Student: Which surface of the target does this nanobody cover?

Tutor: A helical patch on a TusE/DsrC/DsvC family sulfur relay protein from a Deltaproteobacteria bacterium, where nonpolar side chains lie among charged ones. All structures and binding effects here are computed estimates, with no experimental test behind them.

Student: The target sequence is: MPTVEYEGKSFNVDEDGFIDDFNNWNEDWMIYVKSTEGIEELTDEHKKVVEVLQAYYKKNGIAPMVRILSKVTGYKLKYIYELFPSGPGKGACKMAGLPKPTGCV

The starting nanobody is: EVQLVESGGGLVQTGDSLRLSCAASGSTSGILWEAWFRQAPGKQRELVARVYFGILTEYADFAKVRFTISRDTAKQTVYLQMSSLRPEDTAVYYCAVELNDRTYWGQGTQVTVSS

Modelled complex:
């Protein structure tokens, strides 16, 4: 498995750059993904989106559909794209340490 | 379909604690959130506490310090632990869940806090 290192931390990733094991996720992973995805600053809104994704994933074993993410966060899909320009899948789910989504998030 | 039955309400004095219970029966798979609401005489029903996915909790400002929502998954029961009760907490307390985009409500349990 490919490995990435960022600021003295090491992560195993898949071929699309998603962390290979959710249990290895930490806040340093968020900072790494911020740097690679072109997100300028991590705000409390970014962190809220990640928190909801992780809680849903812990309960259900899959990423939520975008409708559920929007409902629980209170953020419209357009605003989620402003926070994560690569979108809820490649951006938000990746930052949250979820596996690469196979369908619409 | 899910049915909700609240219990644990009653008459208590200022400063007392109470634990409300909400027993769920029927199919509970796929619940998005479980919650407690309250409605005082002449007021609109208001959120007290909610838990999403059994994990993420949300509290109204008045409840953040004094109340705790919790779950017993094995018993399919949601609790509201209320501490340091005040006369203004007097209300009918309702359990609610969202399942399949529909909200189900219990019948409510009366909590009366005397000074």
């Amino acid at each position: 498995m490919p490995t990435v290192e960022y600021e003295g931390k090491s992560f195993n990733v898949d071929e699309d750059g998603f962390i290979d094991d959710f249990n290895n996720w930490n806040e340093d992973w968020m900072i790494y993904v911020k740097s690679t995805e072109g997100i300028e600053e991590l705000t409390d809104e970014h962190k809220k989106v990640v928190e909801v994704l992780q809680a849903y994933y812990k309960k259900n074993g899959i990423a939520p559909m975008v409708r559920i993410l929007s409902k629980v966060t209170g953020y419209k899909l357009k605003y989620i794209y402003e926070l994560f320009p690569s979108g809820p899948g490649k951006g938000a789910c990746k930052m949250a340490g979820l596996p690469k989504p196979t369908g619409c998030v | 379909e899910v049915q909700l039955v609240e219990s644990g309400g009653g008459l208590v004095q200022t400063g007392d604690s109470l634990r409300l219970s909400c027993a769920a029966s029927g199919s509970t798979s796929g619940i998005l959130w479980e919650a407690w609401f309250r409605q005082a005489p002449g007021k609109q029903r208001e959120l007290v506490a909610r838990v999403y996915f059994g994990i993420l909790t949300e509290y109204a400002d008045f409840a953040k310090v004094r109340f705790t929502i919790s779950r017993d998954t094995a018993k399919q029961t949601v609790y509201l632990q209320m501490s340091s009760l005040r006369p203004e907490d007097t209300a009918v307390y309702y359990c609610a869940v969202e399942l399949n985009d529909r909200t189900y409500w219990g019948q409510g349990t009366q909590v009366t806090v005397s000074s």

Numbering runs sequentially along each chain, without an antibody scheme. In the first step, binder L32 in CDR1 touches target K71. In CDR2, Y52 touches target V72, and F53 lies against target V52, A55, Y56, K59 and V72. Would L32H+Y52Q+F53Y leave binding unaffected?

Tutor: No, predicted binding drops sharply, and the nanobody has no reliable placement. All three substitutions add polarity, which may suit this largely nonpolar patch poorly. The parent sequence, meaning the best design so far, remains the starting one.

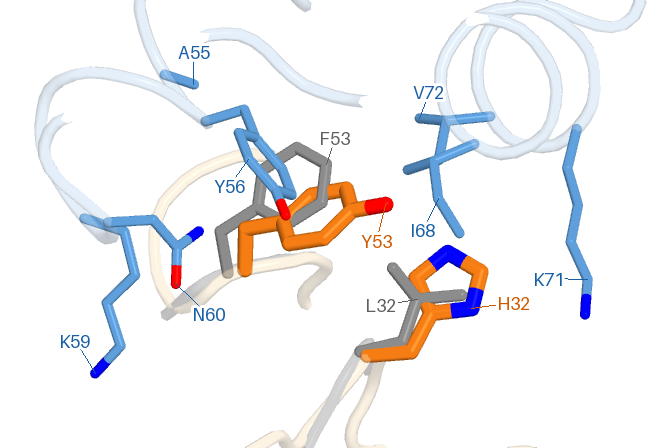
Binder F53Y and L32H are overlaid on the earlier pose, old side chains gray and new ones orange, with target residues including Y56, K71 and V72 in blue. The close-ups each come from a single predicted structure, whose polar contacts are dashed; the text follows the consensus of the predictions, so the two can differ.

Student: Binder L32 touches target K71, while in CDR2, I55 meets target A55 and K58, and L56 meets target E51 and V52. Will the target be bound less tightly after L32N+I55V+L56R?

Tutor: Yes, far less tightly in the prediction, with no dependable pose. Shrinking one nonpolar side chain and making two others polar or charged probably costs packing, though their shares cannot be separated.

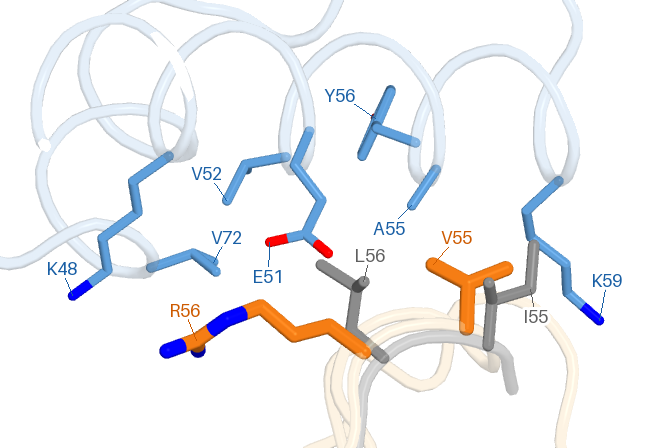
Binder L56R and I55V are overlaid on the earlier pose near target E51, V52 and A55.

Student: Binder F53 covers the patch around target Y56, I55 touches target A55 and K58, and D101 in CDR3 forms salt bridges with target R67 and K71. Does F53W+I55Y+D101Y strengthen the hold?

Tutor: No, modelled binding gets much weaker, and the arrangement is uncertain. Tyrosine cannot replace the charge of D101, and three larger side chains may be hard to fit together.

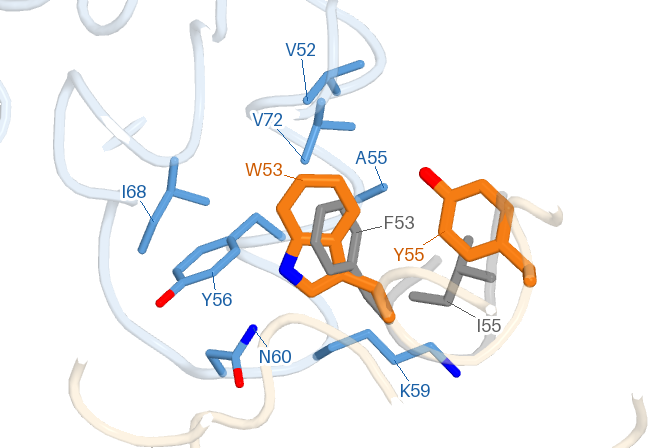
Binder F53W and I55Y appear with target A55, Y56 and K59.

Student: Binder E98, also in CDR3, pairs with target K71. With F53 and D101 starting from those same contacts, does F53W+E98K+D101Y enhance binding?

Tutor: No, it greatly reduces predicted binding and leaves no trustworthy pose. Removing two acids and adding a lysine near target R67 and K71 plausibly turns attraction into repulsion. Neither this step nor the previous one isolates F53W.

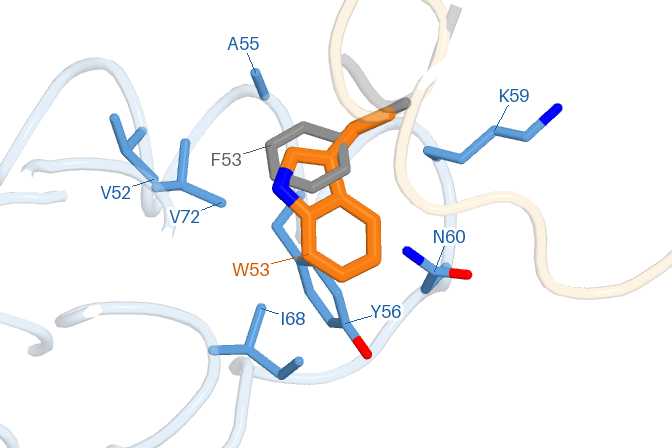
Binder F53W is overlaid on the earlier pose near target V52, Y56 and V72.

Student: Binder L32 touches only target K71, its neighbour W33 has no steady target contact, and F53 covers the central patch. Is it true that L32F+W33Y+F53W would leave binding unaffected?

Tutor: No, binding is predicted to rise, and this becomes the parent sequence. Binder F32 reaches target I68, K71 and V72, W53 keeps the partners of F53, and Y33 makes no steady contact. Binder I55 also gains target K59, while D101 loses its bridge to target R67. The larger rings at 32 and 53 may cover the patch more fully, but no single substitution can take the credit.

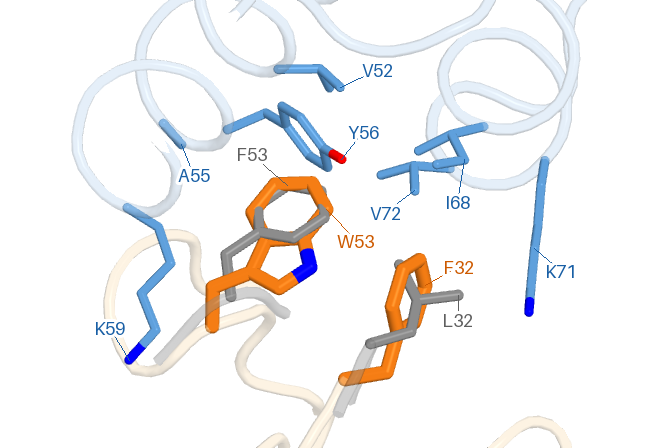
Binder F53W and L32F appear with target Y56, I68, K71 and V72.

Student: Binder Y52 rests on target V72. Will the target be held less tightly after Y52D?

Tutor: Yes, the expected hold is far looser, with no convincing pose. Aspartate is short and costly to remove from water, so it is probably a poor substitute for a ring against valine.

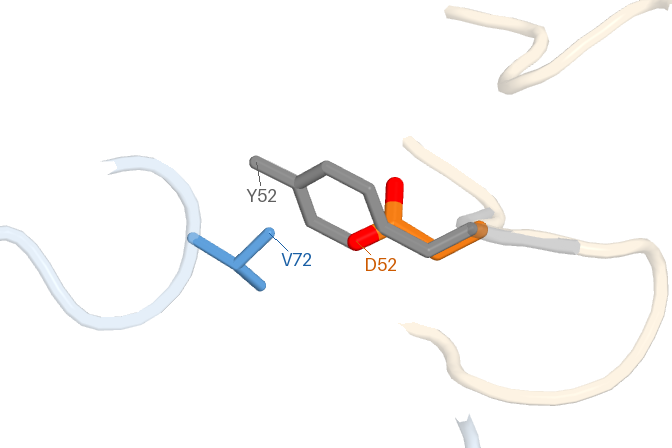
Binder Y52D is overlaid on the earlier pose beside target V72.

Student: Binder G30 in CDR1 makes no lasting contact with the target. Does G30D strengthen the hold?

Tutor: Yes, it strengthens predicted binding and joins the parent sequence. D30 makes no lasting contact either, so contacts do not explain the gain. A less flexible loop or distant attraction to the target's lysines is possible.

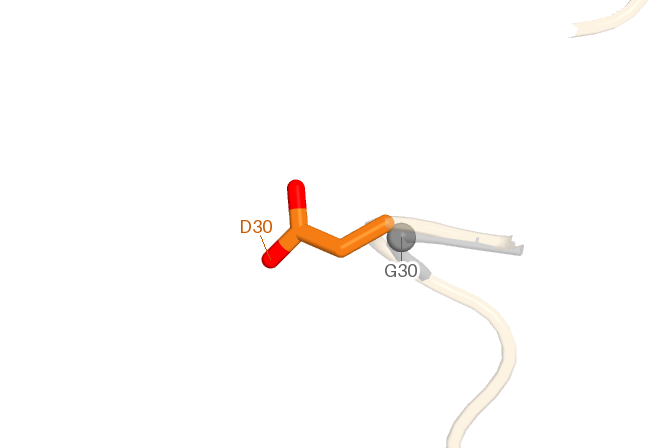
Binder G30D is shown with no target residue close enough to draw.

Student: Binder F32 lies against target I68, K71 and V72. Does the F32Y variant enhance binding?

Tutor: No, it reduces computed binding severely. Y32 keeps only target K71. The sole addition is a hydroxyl, which suggests that the spot by target I68 and V72 has no room or no partner for a polar tip.

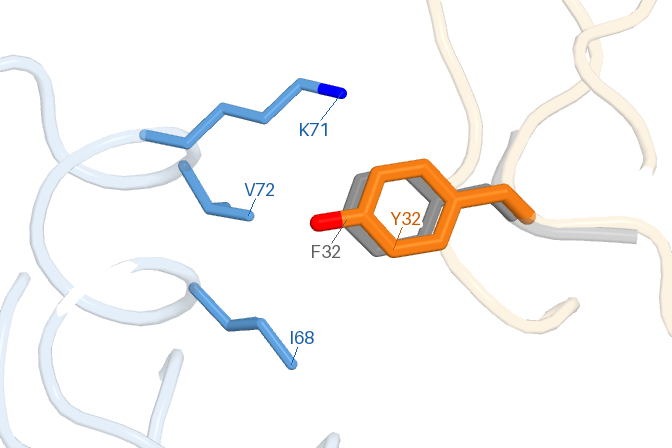
Binder F32Y appears beside target I68, K71 and V72.

Student: Would replacing that same ring through F32Q leave binding unaffected?

Tutor: No, predicted binding falls steeply. Q32 has no stable target contact at all. As with tyrosine, a polar group seems unable to take over the packing of phenylalanine.

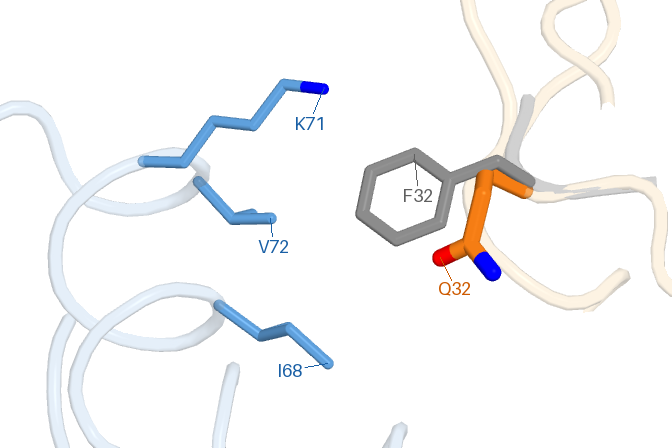
Binder F32Q appears beside target I68, K71 and V72.

Student: Binder I55 now touches target A55, K58 and K59. Will binding be less tight after I55K?

Tutor: Yes, much less tight by prediction, and the placement is unresolved. Isoleucine can lie along the carbon stems of the target's lysines, whereas another lysine likely brings charge repulsion.

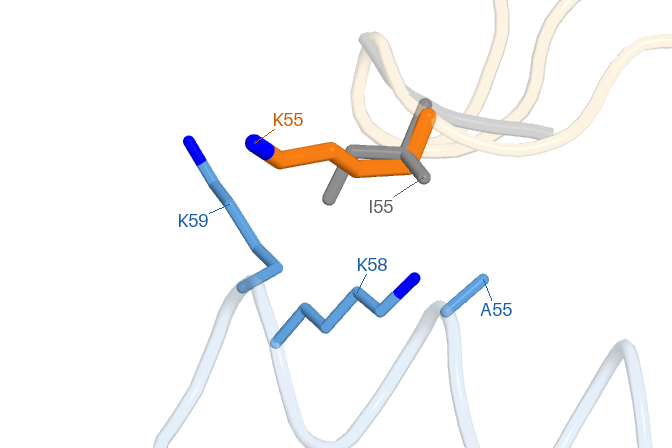
Binder I55K is shown with target A55, K58 and K59.

Student: Binder W53 spans target V52, A55, Y56, K59 and V72, and E98 bridges to target K71. Does W53Y+E98W strengthen the grip?

Tutor: No, the modelled grip gets far weaker, without a credible pose. A smaller, more polar ring at 53 and the loss of the acid at 98 could each contribute.

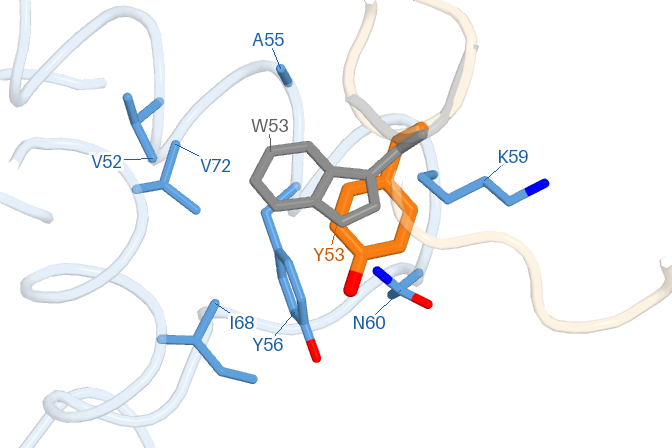
Binder W53Y is overlaid on the earlier pose near target V52, Y56 and K59.

Student: Binder F32 meets target I68, K71 and V72, and I55 meets target A55, K58 and K59. Does F32Y+I55L enhance binding?

Tutor: No, expected binding is greatly reduced, and no pose is reliable. F32Y already does heavy damage alone, so this says little about leucine at 55.

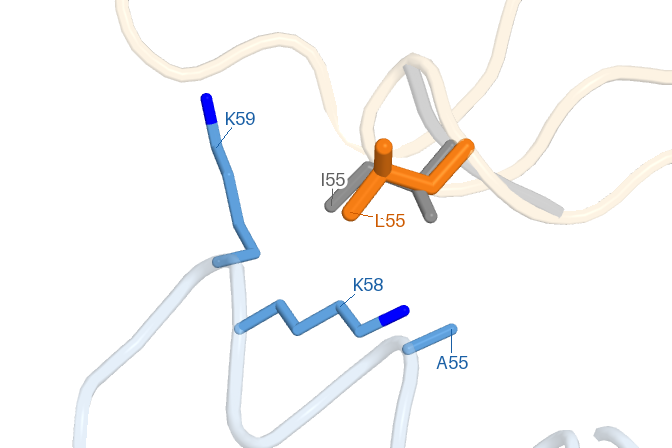
Binder I55L is shown with target A55, K58 and K59.

Student: In the current parent sequence, F32 has those same partners, L56 touches target V52 and A55, and D101 only grazes target K71. Is it true that F32E+L56P+D101G would leave binding unaffected?

Tutor: No, predicted binding drops a long way, with no settled placement. A charge at 32 probably suits its nonpolar partners poorly, while proline and glycine may alter the shapes of the loops.

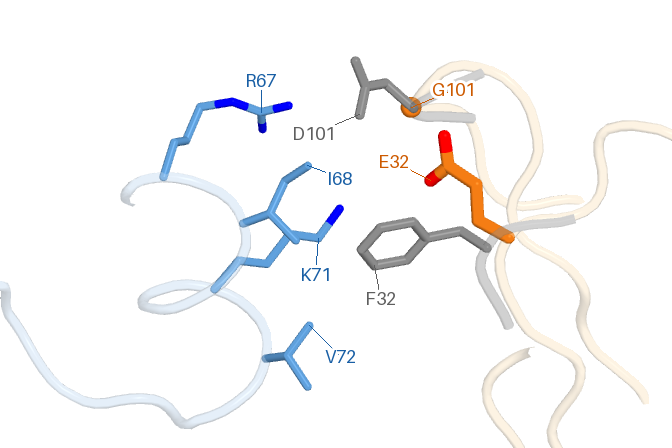
Binder F32E and D101G are overlaid on the earlier pose near target R67, I68, K71 and V72.

Student: Binder F32 and Y52 share target V72, and D101 brushes target K71. Will the target be bound less tightly after F32G+Y52A+D101N?

Tutor: Yes, far less tightly in the model, and the new contacts are uncertain. Removing both rings presumably strips away much of the packing around target V72, and the effect of neutralizing D101 cannot be told apart.

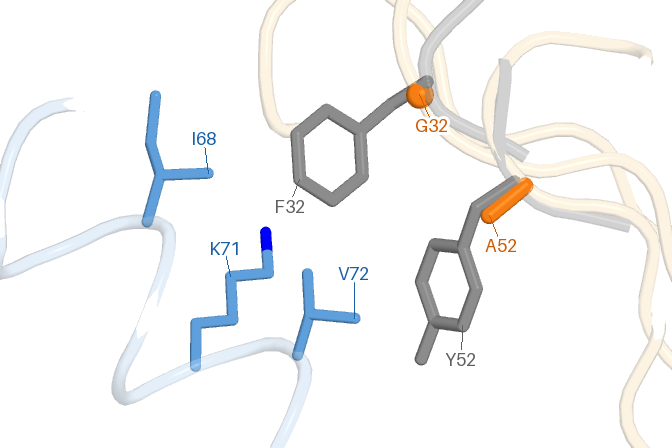
Binder F32G and Y52A are overlaid on the earlier pose near target I68, K71 and V72.

Student: Binder F32 reaches target I68, K71 and V72, W53 covers the central patch, and E98 pairs with target K71. Does F32L+W53F+E98D strengthen the hold?

Tutor: No, computed binding gets much weaker. L32 keeps target K71 and V72 but misses I68, while F53 keeps the same partners and D98 keeps the salt bridge. Binder L56 trades target A55 for E51, D101 regains target R67, and the binder's framework R71 comes near the like charge of target K59. Positions 32 and 53 are back to their smaller starting residues, which may touch similar partners while filling the space less well.

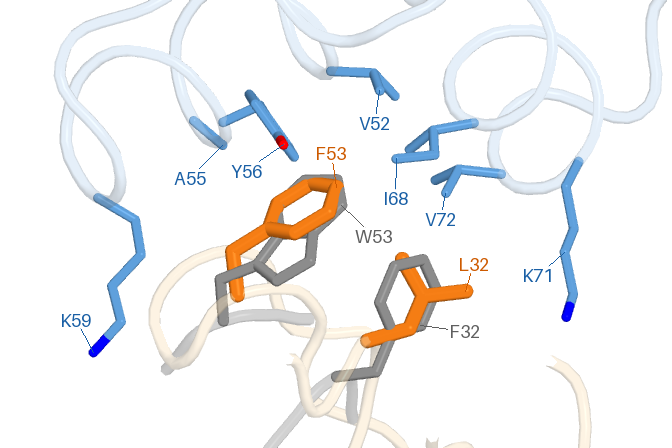
Binder W53F and F32L appear with target Y56, I68, K71 and V72.

Student: Binder I55 sits against target A55, K58 and K59. Does the I55P variant enhance binding?

Tutor: No, it sharply reduces predicted binding, leaving the pose in doubt. Proline restricts the backbone and lacks its amide hydrogen, so it may distort CDR2 as well as give up the reach of isoleucine.

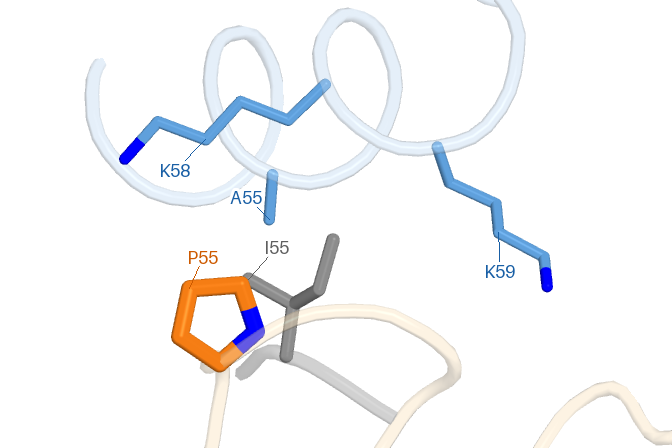
Binder I55P is overlaid on the earlier pose near target A55, K58 and K59.

Student: Binder I31 in CDR1 has no steady target contact, and L56 touches target V52 and A55. Would I31F+L56Y leave binding unaffected?

Tutor: No, predicted binding rises, and both substitutions enter the parent sequence. The binder's new Y56 lies against target E51, V52 and V72, while F31 has no steady contact. A ring that spans both valines is a plausible reason, though an indirect contribution from F31 cannot be excluded.

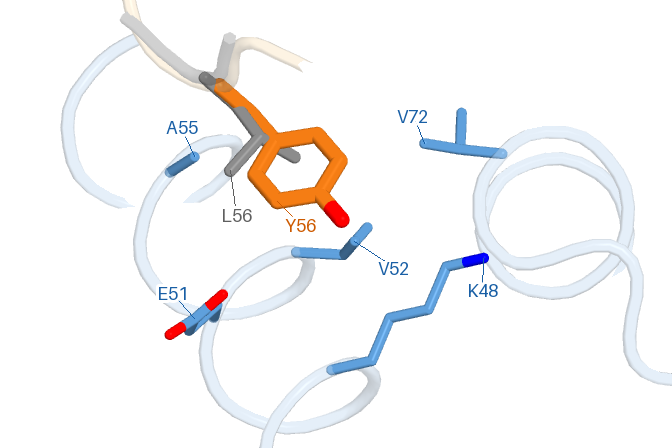
Binder L56Y appears with target E51, V52 and V72.

Student: Binder W53 still covers the central patch, I55 touches target A55, K58 and K59, and E98 bridges to target K71. Will binding be less tight after W53F+I55E+E98D?

Tutor: Yes, it is predicted to be far less tight. F53 keeps the same partners, but E55 retains only target A55, and D98 scarcely reaches target K71. Glutamate at 55 forms no salt bridge with the nearby lysines, which suggests that packing matters more there than charge, although the other two substitutions may share the blame.

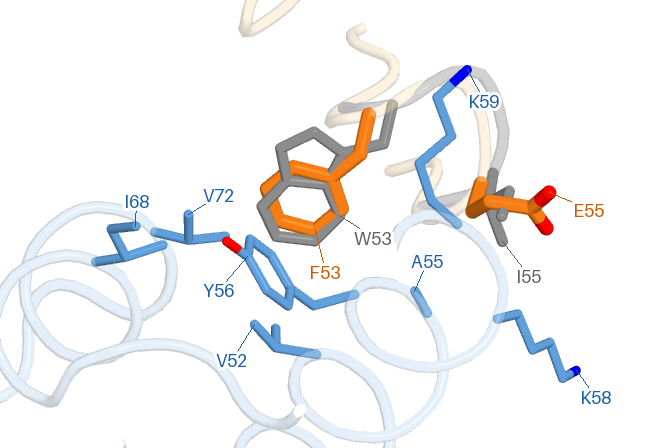
Binder W53F and I55E appear with target A55, Y56, K58 and K59.

Student: Binder Y52 touches target V72, binder Y56 touches target E51, V52 and V72, and D101 now bridges to target K71. Does Y52F+Y56A+D101P strengthen the hold?

Tutor: No, modelled binding gets much weaker, with no dependable pose. Losing the ring at 56 and the acid at 101 could account for it, so the value of the hydroxyl on Y52 stays unknown.

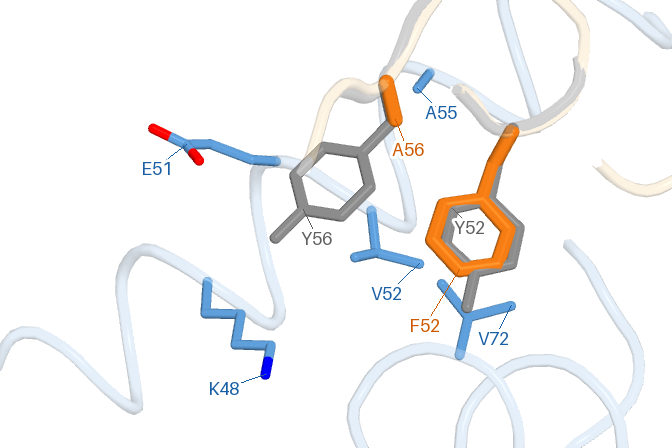
Binder Y56A and Y52F are overlaid on the earlier pose near target E51, V52 and V72.

Student: Which design is best overall?

Tutor: The one carrying G30D+I31F+L32F+W33Y+F53W+L56Y, which has a confidently modelled interface and far better predicted binding than the start. Its sequence is: EVQLVESGGGLVQTGDSLRLSCAASGSTSDFFYEAWFRQAPGKQRELVARVYWGIYTEYADFAKVRFTISRDTAKQTVYLQMSSLRPEDTAVYYCAVELNDRTYWGQGTQVTVSS

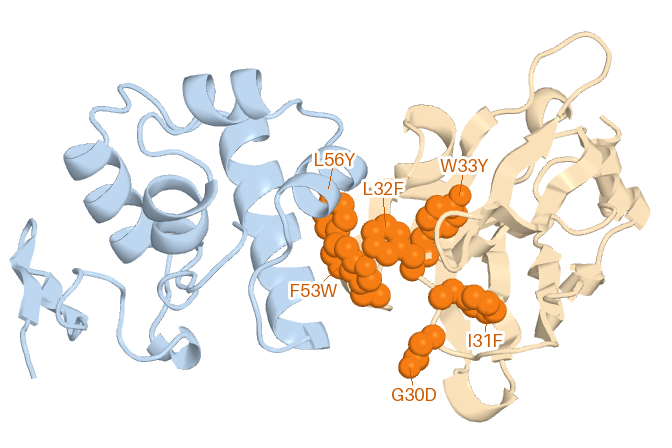
The whole final complex shows the target in pale blue and the binder in pale orange, with side chains that differ from the start as orange spheres.

Student: So what does this target want from a binder?

Tutor: The predictions favor aromatic rings gathered around target V72. Binder F32, Y52, W53 and Y56 all touch it, with F32 extending to target I68 and K71, W53 across target V52, A55, Y56 and K59, and binder Y56 to target E51 and V52. Beside them, they favor nonpolar I55 against target A55, K58 and K59, and the acids E98 and D101 paired with target K71. Aspartate at binder position 30 helps without a steady contact.

The clearest things to avoid in the binder, each seen alone, are a polar group at 32, even one hydroxyl, aspartate at 52, and lysine or proline at 55. Smaller side chains at 53 or 56 and changes to the CDR3 acids also fare badly, but only in combinations, so those warnings are less certain. Although the site is rich in lysines, the predictions favor keeping the binder's acids away from its packing positions and covering the nonpolar centre with large rings.